# A minibinder against the DUF3224 domain-containing protein from Vanrija

The surface covered by this 78-residue minibinder lay across several β-strands of the Vanrija DUF3224 domain-containing protein and the loops beside them. It presented aromatic and aliphatic side chains, polar loop residues and backbone groups available for hydrogen bonding.

Target sequence: MPKVTATYKSHGFTNTPLQLTHGQAALAAGQMEQTFSGDMDGYGVSHFTLLPQDTHKSLFEGVQVFDGVLLGRKGTFASTARGVIVDGVVDTNMVIYEGSGTGELAGIRGSGSSRVTFGQTEGIPMSFEVEFQ

Starting binder sequence: DPVVRFLDAIDDGELPENADLYMKSPDGDNVARLSRGPFALVNELPPDADRPGVVVIDQDSTDEEIEAAIDAAIEAVR

Predicted structure:
């Protein structure tokens, strides 16, 4: 499986508290815009829901869209984006939605990961293992 | 770990539930915010960032400097 190695810069990460119910649980809607360099060269947008677990830990689940060039192939694709935040460190796992690829990315499938430490806004690593059907 | 210490201080009641930790980004374009809830990335420190219970650091802050800033924030809310 070809490996994709890229970095990105975050252009802002916003979150908005959503409906609060009874108890300690809260939800937040998050979104982020990114620019990518390396084996991915382009633009990304993600939307996700954050689920605080306790003071130190949150879960999140959402989607990410990429628009640009991946391994020399121009197009778009979408993936899940889910993971955990512990003490400001974000660990993300991504699974490419089969059938989401457009243009030269038609038939893309695979999975990826990323890890961000608190305060990091650029040079953030993201990797995928991909194949084309 | 200073981030763990900050969050523990909220759990222990030494810092209020609305305490914030801000880290200025290396490029100066953004400020990362950590609180009891989800973190955020904002364009600048908000006007209320000098309130009691707020810690402001940057990438060059040592663990000792961050611990001292946490201690000062705890004292300021008393």
């Amino acid at each position: 499986m070809p490996k994709v190695t890229a970095t990105y810069k975050s252009h802002g990460f916003t979150n908005t508290p959503l409906q609060l119910t009874h108890g300690q649980a809260a939800l937040a809607a998050g979104q982020m815009e990114q620019t990518f360099s390396g084996d991915m060269d382009g633009y990304g947008v993600s939307h996700f829901t954050l689920l605080p677990q306790d003071t130190h830990k949150s879960l999140f689940e959402g989607v990410q869209v990429f628009d640009g060039v991946l391994l020399g192939r121009k197009g778009t694709f979408a993936s899940t984006a889910r993971g955990v935040i512990v003490d400001g460190v974000v660990d993300t796992n991504m699974v490419i939605y089969e059938g989401s690829g457009t243009g030269e990315l038609a038939g893309i499938r695979g999975s990826g990961s990323s890890r961000v430490t608190f305060g990091q806004t650029e040079g953030i690593p993201m990797s995928f293992e991909v194949e084309f059907q | 770990d200073p981030v763990v210490r900050f969050l523990d201080a909220i759990d222990d009641g030494e810092l209020p539930e609305n305490a914030d930790l801000y880290m200025k980004s290396p490029d100066g374009d953004n400020v990362a915010r950590l609180s009891r809830g989800p973190f955020a990335l904002v364009n600048e420190l908000p006007p209320d960032a000098d309130r009691p219970g707020v810690v402001v650091i940057d990438q060059d802050s040592t663990d000792e400097e961050i611990e001292a800033a946490i201690d000062a924030a705890i004292e300021a809310v008393r």

All structures and binding effects described here were computed, not measured.

Initially, the binder's first helix lay against target Thr55, His56 and Asp87, and its first two strands met target Phe118. Its third strand formed backbone hydrogen bonds with target Phe13 and Asn15. Each variant was compared with its parent, the best design up to that point.

## 1. p.Asn43Asp

Binder Asn43 sat in a loop and made no persistent contact with the target. As a result of p.Asn43Asp, much of the predicted affinity was lost. The variant could not be placed reliably on the target, so no contact explained the cost of the added charge. The starting design remained the parent.

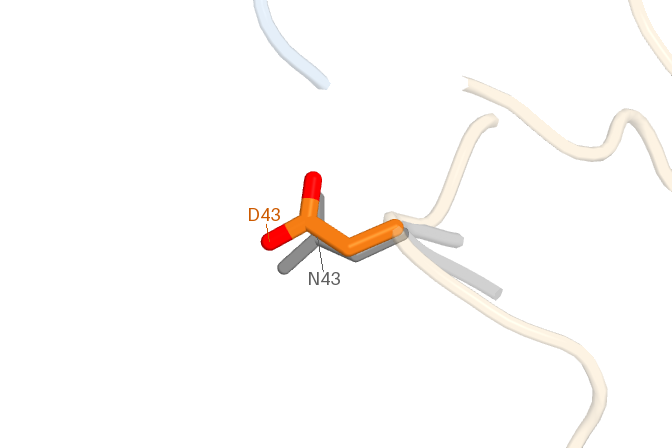
Binder p.Asn43Asp overlaid on the parent's pose, with the old side chain gray and the new one orange; target residues, otherwise blue, are too distant to appear. Dashes in these pictures mark polar contacts in a single prediction; the discussion ignores those that don't recur across predictions.

## 2. p.Ala32Ser and p.Pro38Tyr

Binder Ala32, in the second strand, touched target Phe118, while Pro38, in the third, rested on target Leu50 and Pro52. Predicted binding after p.Ala32Ser and p.Pro38Tyr improved, and both were carried forward.

Ser32 still met target Phe118, and Tyr38 lay against target Asn15. Binder Ile10 and Leu41 gained contacts with target Thr55 and Ser10, respectively, and the backbone of binder Gly37 hydrogen-bonded to target Ser58. Removing proline's constraint may have let the strand settle differently, but neither substitution could be credited alone.

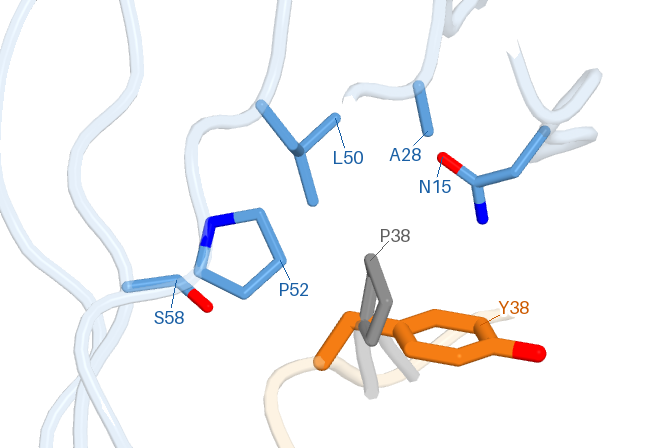
Binder p.Pro38Tyr with target Asn15, Ala28, Leu50, Pro52 and Ser58.

## 3. p.Tyr38Gly

This substitution removed the binder ring that lay against target Asn15. With p.Tyr38Gly, the parent was predicted to be matched as a binder, and it was retained. Gly38 only grazed target Ser58 and Ile85, and binder Leu41 lost its contacts with target Phe13 and Thr121, including the backbone hydrogen bond. The tyrosine ring thus appeared dispensable, suggesting that the earlier gain came from Ser32 or from losing proline.

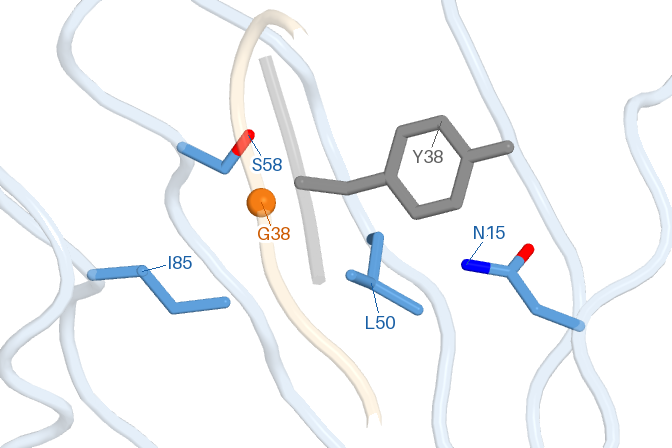
Binder p.Tyr38Gly with target Asn15, Leu50, Ser58 and Ile85.

## 4. p.Asp11Glu

Asp11, in the binder's first helix, touched and hydrogen-bonded to target Thr55. Given p.Asp11Glu, the variant was expected to equal the parent in binding, and it was not kept. The longer side chain still touched Thr55 but bonded to target His56, while binder Ala40 gained contact with target Phe13. One hydrogen bond probably compensated for the other.

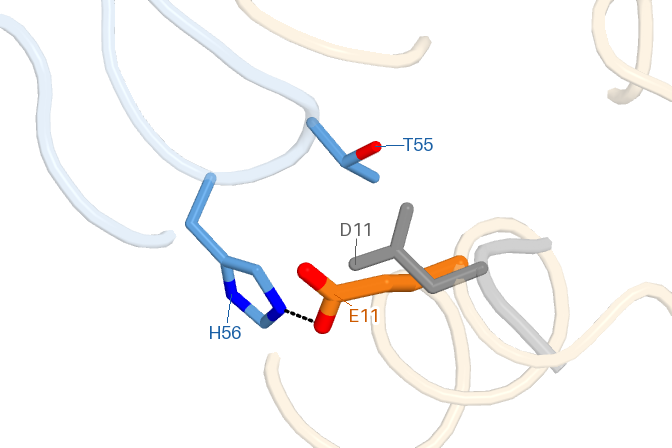
Binder p.Asp11Glu with target Thr55 and His56.

## 5. p.Asn30Lys and p.Tyr38Phe

Binder loop residue Asn30 brushed target Ser10 and Thr121, and Tyr38 met target Asn15. Together, p.Asn30Lys and p.Tyr38Phe did essentially nothing to modelled binding, so the parent stood. Lys30 lay against target His11 and bonded to its backbone, and Phe38 rested on target Ala28 and Pro52. Binder Phe39 lost contact with target Ile85, so gains and losses may have cancelled.

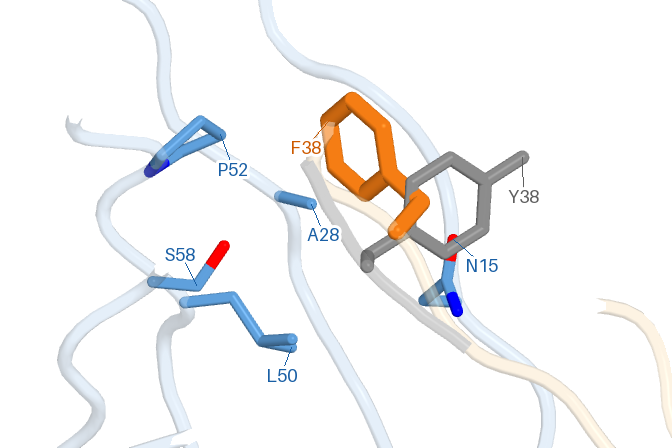
Binder p.Tyr38Phe with target Asn15, Ala28, Leu50, Pro52 and Ser58.

## 6. p.Asp11Gly and p.Leu34His

Binder Asp11 hydrogen-bonded to target Thr55, and Leu34, in the second strand, pressed against target Phe118. The pairing of p.Asp11Gly with p.Leu34His was predicted to be highly detrimental to binding and was discarded.

No reliable bound arrangement emerged. Glycine removes the carboxylate and tends to destabilize helices, while histidine brings polar atoms to a hydrophobic contact. Either substitution, or both, could have been responsible.

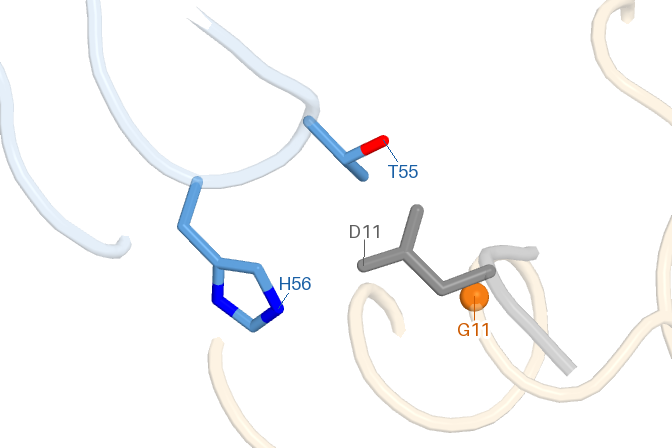
Binder p.Asp11Gly overlaid on the parent's pose, with target Thr55 and His56.

## 7. p.Leu41Val

Leu41, in the binder's third strand, touched target Ser10, Gly12, Phe13 and Thr121 and shared a backbone hydrogen bond with Phe13. As a result of p.Leu41Val, predicted affinity was neither gained nor lost, and leucine stayed. Valine preserved everything except the Ser10 contact. Its shorter side chain, well suited to strands, apparently covered enough of the patch.

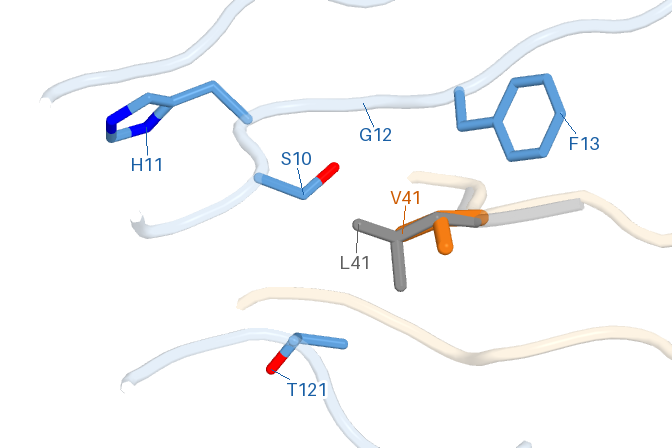
Binder p.Leu41Val with target Ser10, His11, Gly12, Phe13 and Thr121.

## 8. p.Tyr22Phe

Tyr22, in the binder's first strand, made only glancing contact with target Phe118. Computed binding after p.Tyr22Phe remained comparable, leaving the parent unchanged. Phe22 touched the same residue just as lightly, suggesting that the hydroxyl contributed little to recognition.

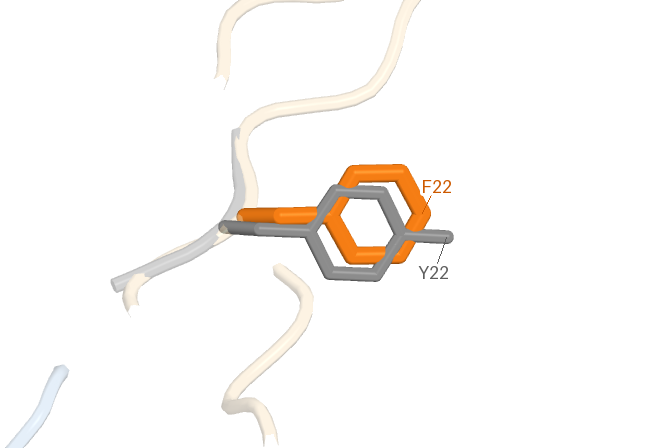
Binder p.Tyr22Phe, with no target residue near enough to be drawn.

## 9. p.Tyr38Trp

This substitution enlarged the binder ring beside target Asn15. With p.Tyr38Trp in place, the parent was matched in predicted binding but not replaced. Trp38 spread over target Leu27, Ala28 and Pro52. Since glycine, phenylalanine and tryptophan had all fared like tyrosine, side-chain packing here seemed to count for little.

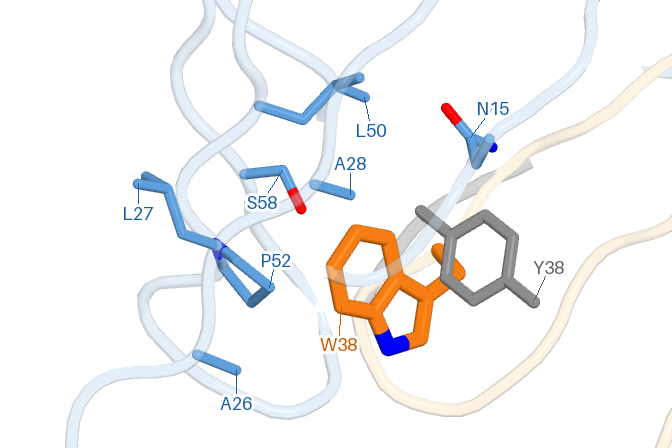
Binder p.Tyr38Trp with nearby target residues, including Asn15, Leu27, Ala28 and Pro52.

## 10. p.Leu34Phe

Binder Leu34 supplied an aliphatic contact to target Phe118. Given p.Leu34Phe, the variant was expected to fall short of the parent in binding, and it was dropped. Phe34 kept that contact and reached target Gly88, but binder Met23, Phe39 and Leu41 lost their packing against target Gly119, Ile85 and Phe13, respectively. The bulkier ring probably disturbed the surrounding fit.

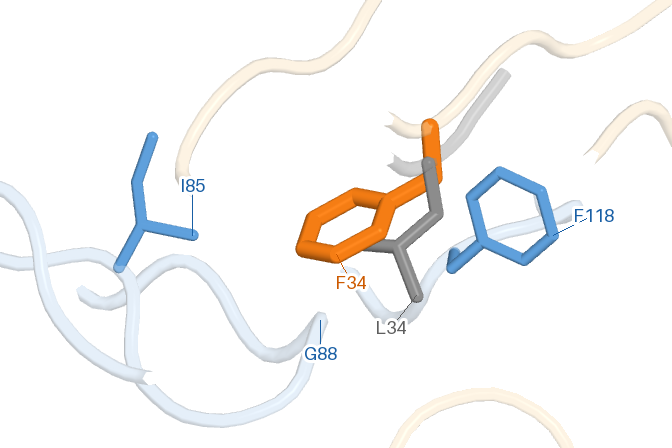
Binder p.Leu34Phe with target Ile85, Gly88 and Phe118.

## 11. p.Leu7Thr

Leu7, in the binder's first helix, lay against target Thr55 and His56. The effect of p.Leu7Thr was to reduce predicted binding greatly, and leucine was retained.

Thr7 kept both contacts and added a hydrogen bond to His56, while binder Ala40 reached target Phe13. The contacts therefore did not explain the loss. Threonine's smaller nonpolar surface and lower helix propensity were plausible causes.

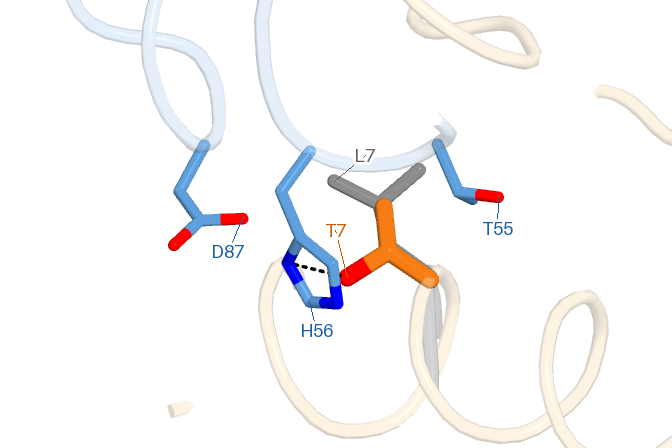
Binder p.Leu7Thr with target Thr55, His56 and Asp87.

## 12. p.Leu41Asn

Binder Leu41 covered target Ser10, Gly12, Phe13 and Thr121. The polar replacement p.Leu41Asn was predicted to be neutral for binding and was not adopted. Asn41 gave up leucine's packing and the backbone bond to Phe13 but hydrogen-bonded to Ser10. Binder Ser32 also bonded to the backbone of target Gly119, and these polar interactions may have offset the losses.

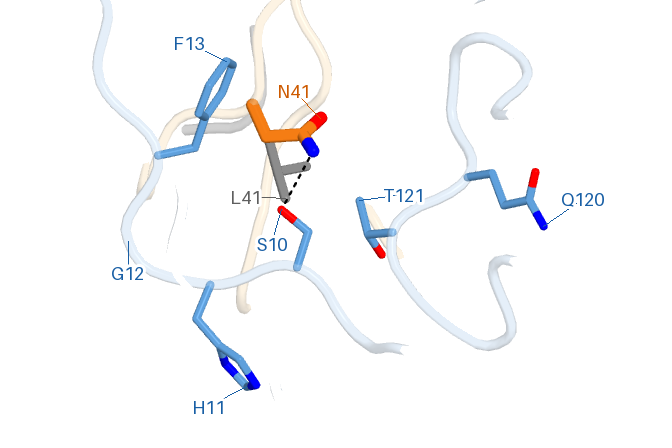
Binder p.Leu41Asn with target Ser10, His11, Gly12, Phe13, Gln120 and Thr121.

## 13. p.Phe39Leu

Phe39, in the binder's third strand, occupied a hydrophobic patch formed by target Phe13, Ile85 and Val90. As a result of p.Phe39Leu, predicted affinity was gained, and the variant became the parent.

Leu39 kept target Phe13 and Ile85, exchanged Val90 for Phe118, and recovered a backbone hydrogen bond to target Asn15 seen in the starting design. The smaller, more flexible side chain probably fitted between the target's rings while letting the backbone align better.

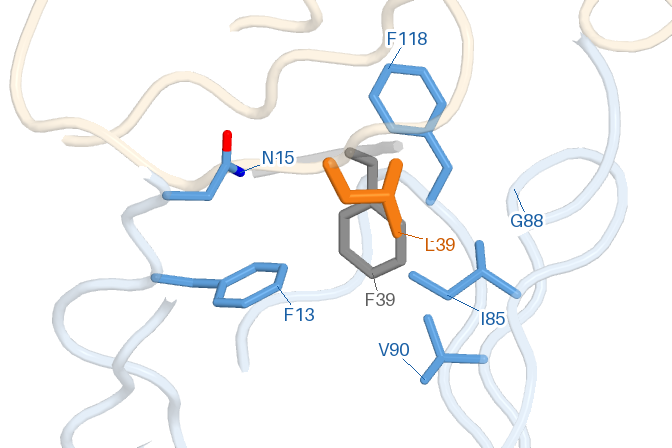
Binder p.Phe39Leu with target Phe13, Asn15, Ile85, Gly88, Val90 and Phe118.

## 14. p.Asn43Asp

Binder Asn43 still lacked a stable target contact in the parent, which now carried Ser32, Tyr38 and Leu39. Modelled binding after p.Asn43Asp improved, and the substitution was carried forward.

Asp43 made no lasting contact either, and binder Tyr38 lost touch with target Asn15, so the contacts offered no explanation. The same substitution had been strongly unfavorable in the starting design. Its effect was presumably indirect and dependent on the intervening changes.

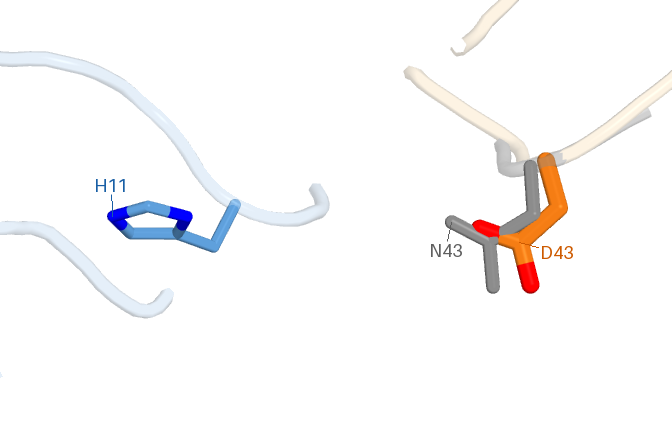
Binder p.Asn43Asp with target His11.

## 15. p.Asn18Asp and p.Val42Leu

Neither binder Asn18, in a loop, nor Val42, in the third strand, consistently touched the target. With p.Asn18Asp and p.Val42Leu, the parent was predicted to be matched as a binder, and it stayed in place. Asp18 found no steady partner, Leu42 grazed target Thr14, and binder Tyr38 regained target Asn15. Both substituted positions appeared peripheral.

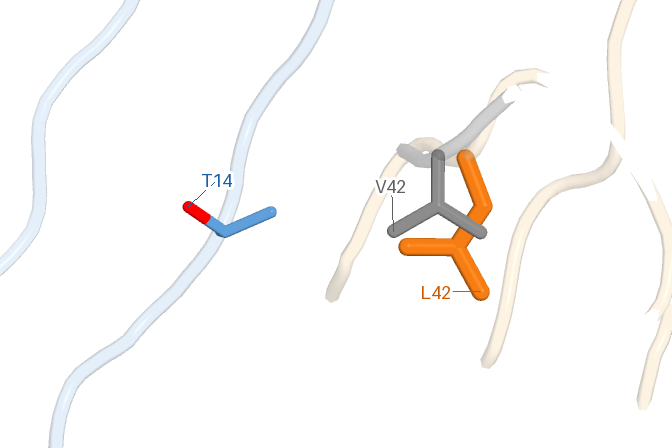
Binder p.Val42Leu with target Thr14.

## 16. p.Val42Leu

Binder Val42, which had no regular partner on the target, was here replaced alone. Given p.Val42Leu, the variant was expected to equal the parent in binding, and it was not kept. Leu42 only skimmed target Phe13 and Thr14, probably too lightly to matter. By comparison, p.Asn18Asp also seemed to have done little.

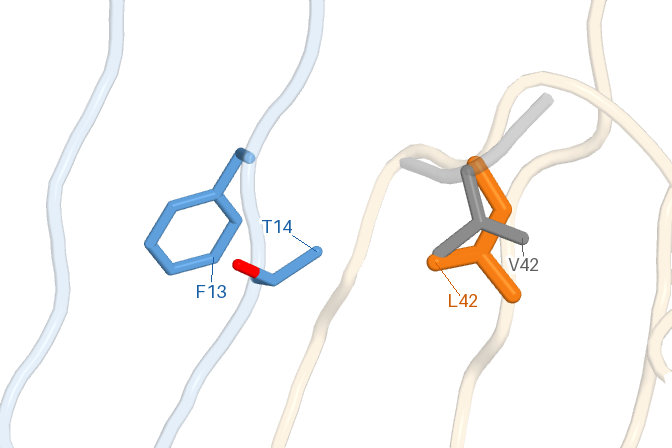
Binder p.Val42Leu with target Phe13 and Thr14.

## The final design and the target's preferences

The best design was variant 14, carrying p.Ala32Ser, p.Pro38Tyr, p.Phe39Leu and p.Asn43Asp. It was predicted to bind far better than the starting design, and its interface was modelled with confidence.

Final binder sequence: DPVVRFLDAIDDGELPENADLYMKSPDGDNVSRLSRGYLALVDELPPDADRPGVVVIDQDSTDEEIEAAIDAAIEAVR

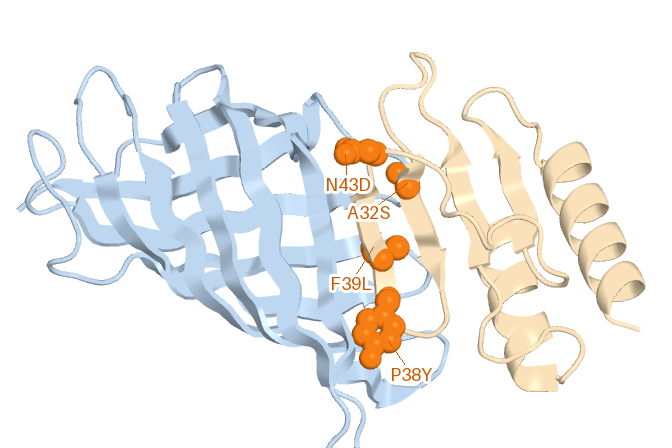
The final complex, with the target pale blue, the binder pale orange and the side chains that differ from the start as orange spheres.

The predictions favored moderately sized aliphatic side chains on the target's hydrophobic surface. Leucine outperformed phenylalanine both at binder position 39, against target Phe13, Ile85 and Phe118, and at position 34, where it joined binder Leu21, Met23 and Ser32 around Phe118. The backbones of binder Gly37, Leu39 and Leu41 added hydrogen bonds to target Ser58, Asn15 and Phe13, respectively. Against the target's Thr55–His56 loop, the models favored a helix with leucine at position 7 and accepted either aspartate or glutamate at position 11.

Binder positions 22, 38, 41 and 42 tolerated the alternatives tried, although proline at 38 was absent from every improved design. Aspartate at 43 was favored only in the later background. The predictions argued against threonine at 7, phenylalanine at 34, and glycine at 11 combined with histidine at 34.